A binder at this site on a DUF3846 domain-containing protein from Nocardia has to cover nonpolar side chains while accommodating exposed backbone, threonine hydroxyls and several acidic groups. The binder here is an antibody Fv, numbered sequentially along each chain. All structures are modeled, and every outcome is a prediction from the computed interface, not a measurement.

Target: MRVVLIKPDEAPQTVEISGSMEDILRLLDCDYAETVTLTPATLLLHSDSAKRESRAENVGATVFFQYAGARFEDHIAGNAVIVGVDDEGEFAEPDLNTLMSAVEAYEKNKDR

Starting design: VH: EVQLVESGGGLVQPGGSLRLSCAASGFTFYNKYMSWVRQAPGKGLEWVSVINMFGRIFYADSVKGRFTISRHNSKNTLYLQMNSLRAEDTAVYYCARESFGKDVWGQGTTVTVSS VL: DIVMTQSPSFLSASVGDRVTITCRASQGIGNSLAWYQQKPGKAPKLLIYAISYLASGVPSRFSGSGSGTEFTLTISSLQPEDFATYYCQQDSESSPWTFGQGTKLEIK

In silico complex, binder last:
Amino acid sequence: MRVVLIKPDEAPQTVEISGSMEDILRLLDCDYAETVTLTPATLLLHSDSAKRESRAENVGATVFFQYAGARFEDHIAGNAVIVGVDDEGEFAEPDLNTLMSAVEAYEKNKDR
Amino acid sequence: EVQLVESGGGLVQPGGSLRLSCAASGFTFYNKYMSWVRQAPGKGLEWVSVINMFGRIFYADSVKGRFTISRHNSKNTLYLQMNSLRAEDTAVYYCARESFGKDVWGQGTTVTVSS
Amino acid sequence: DIVMTQSPSFLSASVGDRVTITCRASQGIGNSLAWYQQKPGKAPKLLIYAISYLASGVPSRFSGSGSGTEFTLTISSLQPEDFATYYCQQDSESSPWTFGQGTKLEIK
């Protein structure tokens, strides 16, 4: 299963995982994660402790966080993962074309 | 096919204990958000406790230190251990699963705390 | 804890009316906002998750909107079966989940 890993100050990268929660937590380098719904079939996952641990701000992931309705001053810290979710609520490969089209439209219109 | 069935409610005196059970079927149990929600007579909904899909646990302030949520994956059962019960804990207790636009609720089990 | 405040607490409307219920969070919650419907004697039912997405099987007359701390549930054309109490709920994974106090919708 291919997912997207976003590290602070790095371009998003595709990585191969088994689809297990353990693999997700390893990519995030955390014990617990938070989920943010990006679309009905796509999640942004990030560490629930990264801000308390003073991990670096993740500007790239914060774009998706803002698209999802976060306040302008809020941000993602540390690593983030974009993963799909199927009709049964299990992890799946994300539909990146649909997601990126929606985010690009949001970015163009938010300053109007 | 997805079902949640609560049990273990009843009448108990203040200071007593009860253990609620929620039997789950029809889904992969261990990796789901599972919660207990209660509703006192004539009142609104109150989230009591949640265990998220990553295993992190939260409690409402009103029950913290007295209630313990847990799950037993081989039995597909969620538990709520309720200790030091008070009259204000009187409510219908629901077990709930949330899964990205697909929720399932049990029928509820009634807990009455009175002398 | 994050406090969720609904308005109005009580609403009376006729079949066919457009109905709006507002929910305010005491702090930013991202898109971790759901709406529930509860009929007397029944368990709650999820209507909307992540601010604006319809739950499975929910009619399209229901919609959600908002961002930051202010959110709205809208019923575009009220039906007799929509007589219920409505709750907003924040489900941020970094805090205890909390419900609004509820809005009772009565049909004239």

Initially, heavy-chain CDR-H2 lies against target M21, L25 and F91, and CDR-H3 covers target L43 and V85. The light-chain loops follow the target from E34 to P40.

The first design combines heavy-chain R56->V in CDR-H2 with light-chain Y53->N in CDR-L2 and ranks far lower than the start. The arginine forms a salt bridge with target D48, while the tyrosine rests on target T37, T39 and P40. Losing the charge, the ring or both may be responsible, but the variant has no reliable pose.

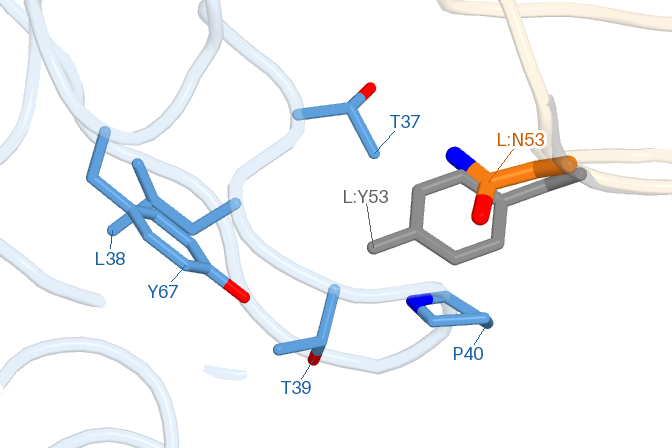
Light-chain Y53->N on the earlier pose near target T37, T39 and P40, with the old side chain gray, the new one orange and target residues blue. Each close-up shows one of several predicted models, with close polar atoms joined by dashes; the discussion ignores those that don't recur across predictions.

Heavy-chain N52->V and G55->D, both in CDR-H2, are together predicted to be very damaging. The original residues only graze target A33 and Y32, respectively, and the new complex cannot be modeled confidently. Contacts explain little here, though the loop's shape may depend on these residues.

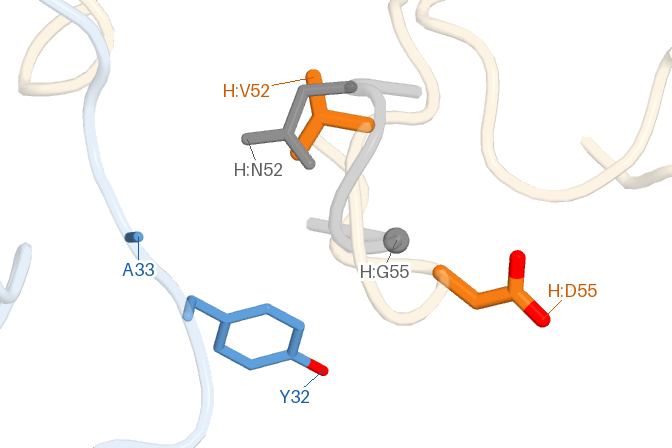
Heavy-chain N52->V and G55->D on the earlier pose, beside target Y32 and A33.

A design with light-chain Y49->S in the framework and S94->I in CDR-L3 ranks far below the start. The tyrosine brushes target T37 and P40, and the original serine hydrogen-bonds to target E34. An isoleucine side chain cannot make that bond, but with the pose uncertain, neither substitution can be singled out.

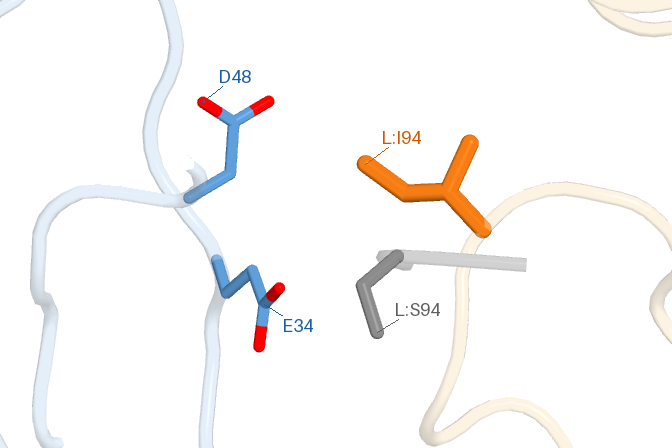
Light-chain S94->I on the earlier pose, with target E34 and D48.

Light-chain G30->H in CDR-L1 ranks far higher and becomes the best design so far. Glycine hardly reaches target A68, G69 and A70, whereas histidine lies against target V36, F65 and G69. Its ring probably fills space that glycine leaves empty.

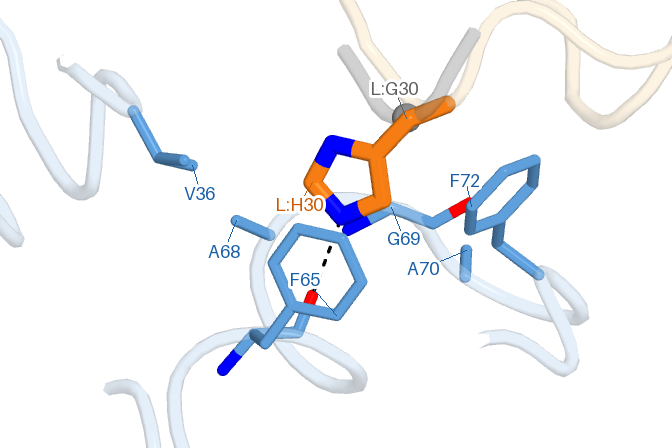
Light-chain G30->H among target V36, F65 and G69.

Heavy-chain F54->Y and R56->Y in CDR-H2 are predicted to be very harmful relative to the best design so far. The pose shifts: heavy-chain Y54 meets target E22 and L25, giving up the phenylalanine's contacts with M21 and A33. Heavy-chain Y56 touches target D31, and the salt bridge to D48 is gone. New CDR-H3 contacts apparently do not compensate.

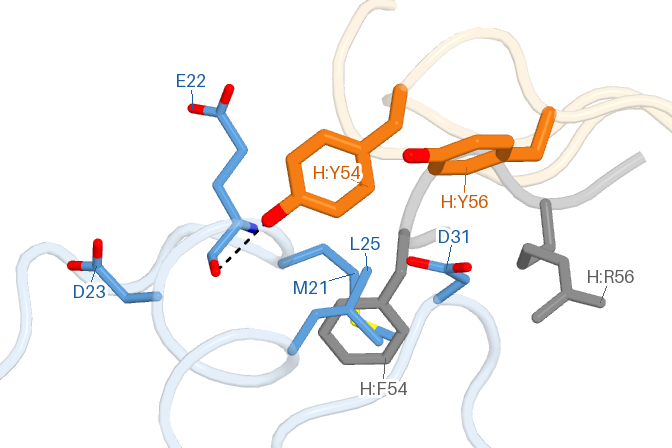
Heavy-chain F54->Y and R56->Y near target E22, L25 and D31, with the old binder laid onto the new pose.

Pairing heavy-chain K102->L in CDR-H3 with light-chain H30->Y gives a design that ranks much lower. Leucine cannot reproduce the lysine's hydrogen bond to the target D87 backbone, and tyrosine may be too large for the histidine's place near target F65. No dependable pose is available to support either idea.

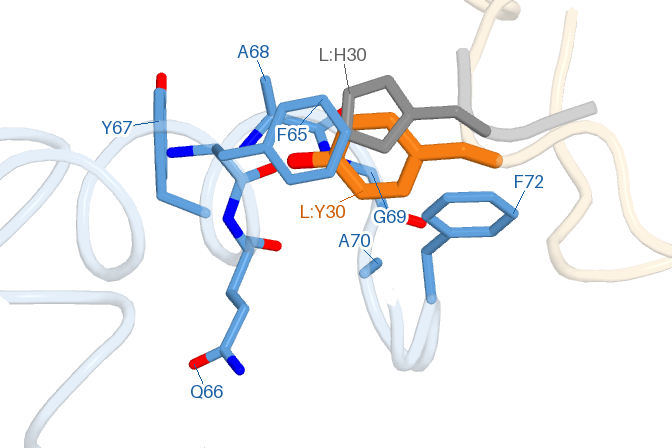
Light-chain H30->Y on the earlier pose, near target F65, A68 and G69.

Heavy-chain F100->L in CDR-H3 with light-chain G28->I in CDR-L1 is predicted to be strongly damaging. The phenylalanine covers target L43 and V85, while the glycine has no consistent target contact. Reduced packing or a strained loop could be the cause, although the variant's placement is uncertain.

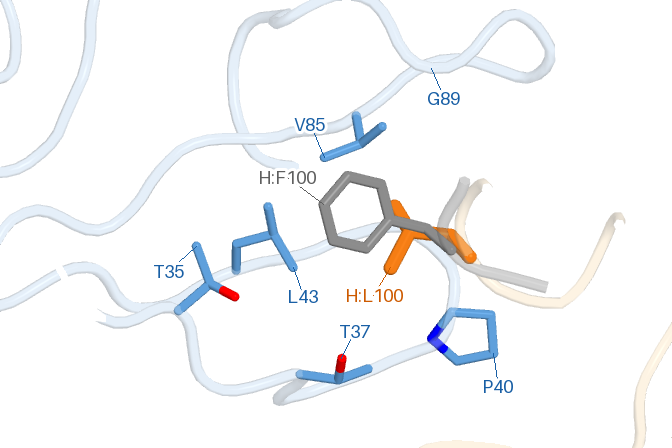
Heavy-chain F100->L with target T37, L43 and V85.

On its own, light-chain H30->D ranks far lower than the best design so far. Aspartate touches target A70 instead of V36, F65 and G69. A short, charged side chain seems a poor match for this largely nonpolar patch, which glycine also leaves uncovered.

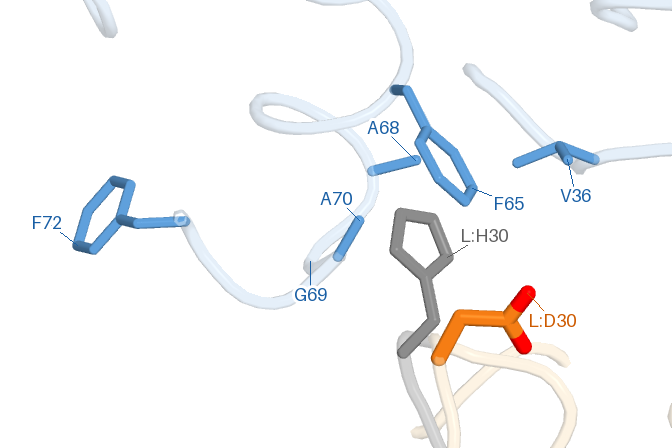
Light-chain H30->D beside target V36, F65 and A70.

The single substitution light-chain Y53->M is predicted to be very harmful. Tyrosine spans target T37, T39 and P40 and hydrogen-bonds to the L38 backbone, while the methionine design cannot be placed with confidence. A flexible chain probably substitutes poorly for a flat ring on this surface.

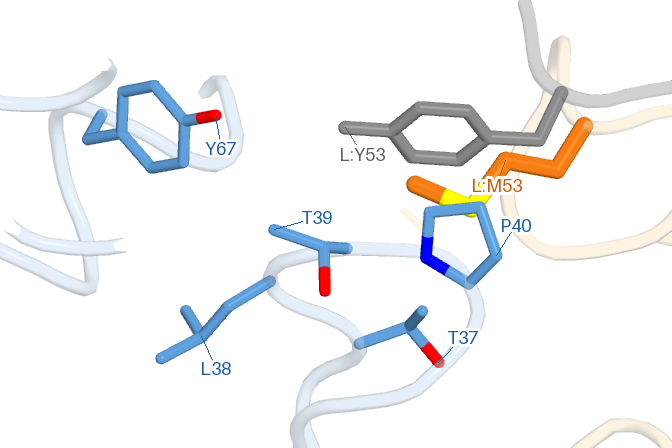
Light-chain Y53->M with target T37, L38, T39 and P40.

With light-chain E93->F in CDR-L3, the design ranks much lower. The glutamate sits near the like charge of target E34, but also packs against that residue and hydrogen-bonds to the T35 backbone. Its polar fit may outweigh any repulsion, though phenylalanine yields no trustworthy pose for comparison.

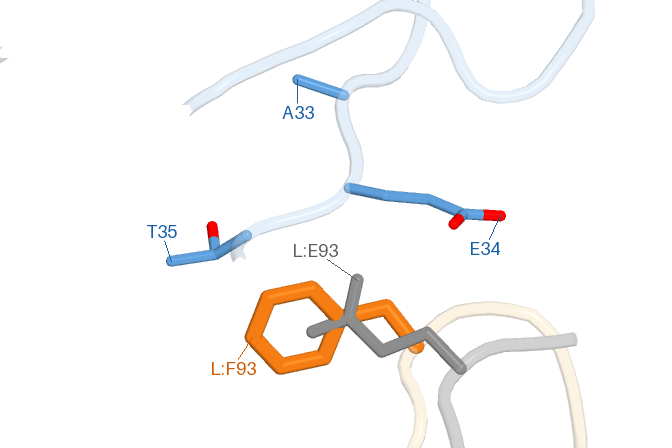
Light-chain E93->F beside target A33, E34 and T35.

Heavy-chain K102->R plus light-chain I29->W in CDR-L1 is predicted to be highly damaging. Arginine keeps the lysine's contacts with target D87, and tryptophan reaches target D74 where isoleucine has no steady partner. However, light-chain N31 loses its hydrogen bond to the target T37 backbone and its packing against A68, suggesting that the bulky ring disturbs the loop.

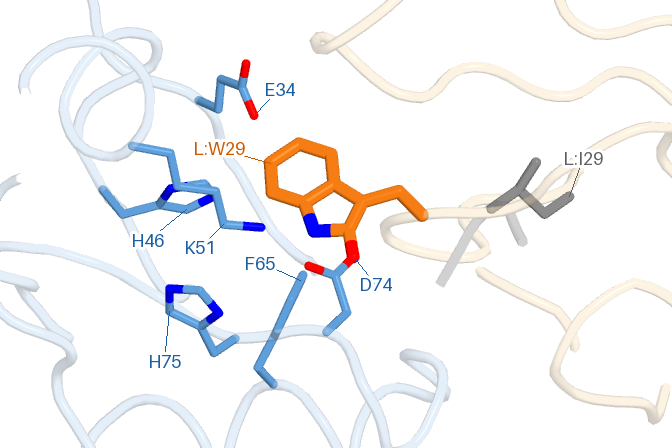
Light-chain I29->W near target F65, D74 and H75, with the old binder laid onto the new pose.

Heavy-chain R56->K with light-chain Y53->F ranks higher, and both join light-chain H30 in the best design so far. Lysine retains the packing against target Y32 and the salt bridge with D48. Phenylalanine covers target T37 through P40 without the hydrogen bond to L38, so the hydroxyl appears dispensable. These similar contacts do not clearly explain the gain or show which substitution supplies it.

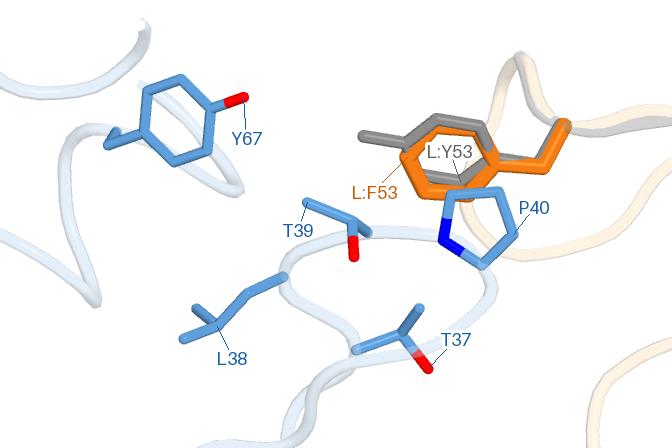
Light-chain Y53->F with target T37, L38, T39 and P40.

Heavy-chain F54->W and F100->R are together predicted to be advantageous, and both are carried forward. Tryptophan keeps the contacts with target M21, L25, Y32 and A33, adds I24, L45 and F91, and hydrogen-bonds to T35. Arginine still lies against target L43 and V85, while adding hydrogen bonds to T37 and the backbone of T39 and P40. Each combines nonpolar surface with hydrogen-bond donors, so either or both could account for the gain.

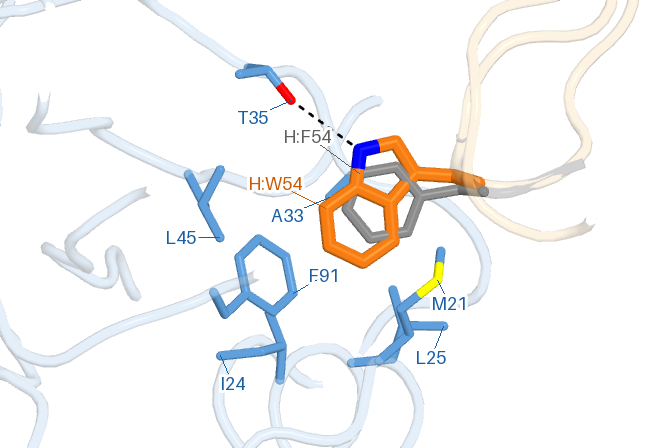
Heavy-chain F54->W among target M21, I24, L25, T35, L45 and F91.

A design carrying heavy-chain K32->H in CDR-H1 and light-chain E93->Y ranks far below the best design so far. Histidine only skims target E88, forfeiting the lysine's salt bridge with E90. Tyrosine touches target T35 but lacks the glutamate's backbone hydrogen bond. Heavy-chain R100 also loses its bonds to target T39 and P40, so the cost may be spread across the interface.

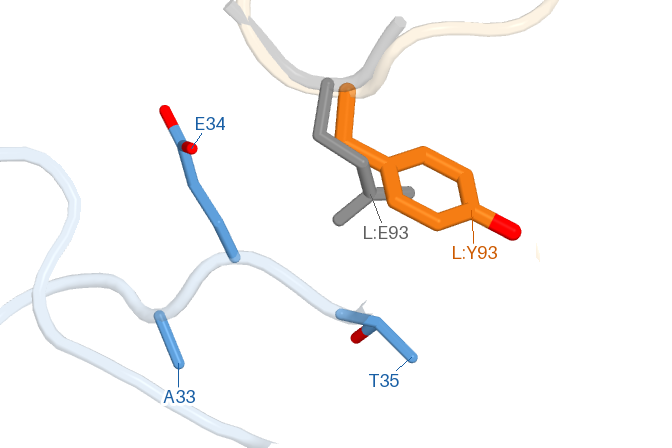
Light-chain E93->Y beside target A33, E34 and T35.

Light-chain N31->R in CDR-L1 is predicted to be strongly harmful. The asparagine hydrogen-bonds to the target T37 backbone, and its own backbone pairs with that of target A68. Arginine still touches A68 but loses both bonds, while light-chain H30 leaves target V36 and bonds to D74. This position seems to need a short polar side chain.

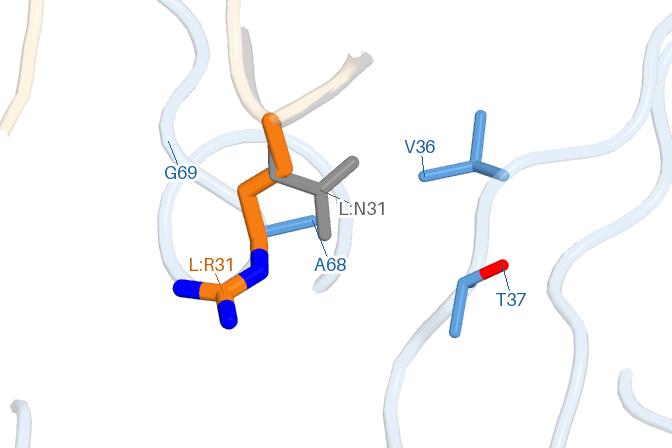
Light-chain N31->R with target V36, T37, A68 and G69.

Heavy-chain Y30->F in CDR-H1 with light-chain F53->I ranks much lower. The tyrosine rests against target M21, and the light-chain ring covers target T37, T39 and P40. The new pose is unresolved and the two effects cannot be separated, but a cost from losing the light-chain ring would agree with the methionine result.

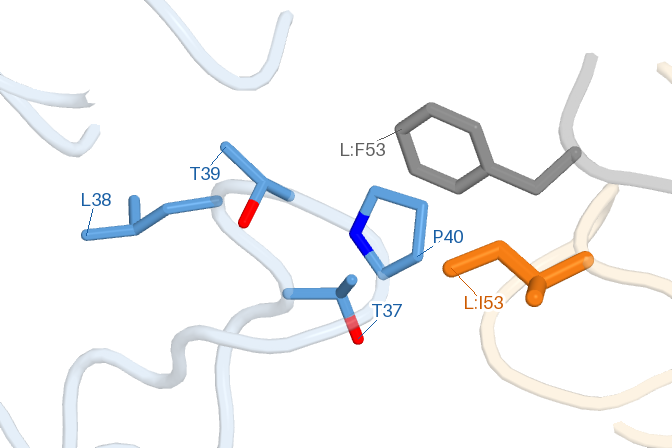
Light-chain F53->I with target T37, L38, T39 and P40.

The best design overall carries heavy-chain F54->W, R56->K and F100->R with light-chain G30->H and Y53->F. It ranks far higher than the start, and its interface is predicted with confidence.

Final design: VH: EVQLVESGGGLVQPGGSLRLSCAASGFTFYNKYMSWVRQAPGKGLEWVSVINMWGKIFYADSVKGRFTISRHNSKNTLYLQMNSLRAEDTAVYYCARESRGKDVWGQGTTVTVSS VL: DIVMTQSPSFLSASVGDRVTITCRASQGIHNSLAWYQQKPGKAPKLLIYAISFLASGVPSRFSGSGSGTEFTLTISSLQPEDFATYYCQQDSESSPWTFGQGTKLEIK

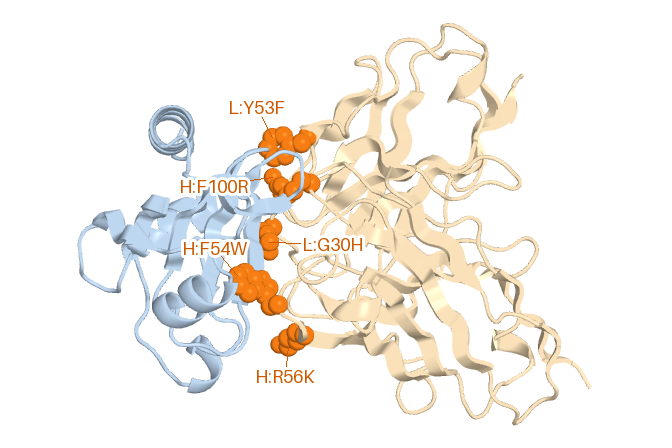
The whole final complex, with the target pale blue, the binder pale orange and side chains that differ from the start as orange spheres.

For this target, the predictions favor side chains that cover nonpolar patches while satisfying nearby polar groups. On the heavy chain, that means a large aromatic at 54 for the pocket around target M21, L25 and F91, together with a long hydrogen-bond donor at 100 reaching target T37, T39 and P40. The favored design also keeps lysines at heavy-chain 32, 56 and 102, facing target E90, D48 and the D87–E88 loop, respectively.

On the light chain, the predictions favor histidine at 30 against target V36 and F65, an aromatic ring at 53 over target T37 to P40, and asparagine at 31 and glutamate at 93 for bonding to the target backbone. The clearest things to avoid, each tested alone, are light-chain aspartate at 30, arginine at 31, methionine at 53 and phenylalanine at 93. Removing the heavy-chain positive charges or adding bulk at light-chain 28 and 29 also looks unfavorable, although that evidence comes only from paired substitutions.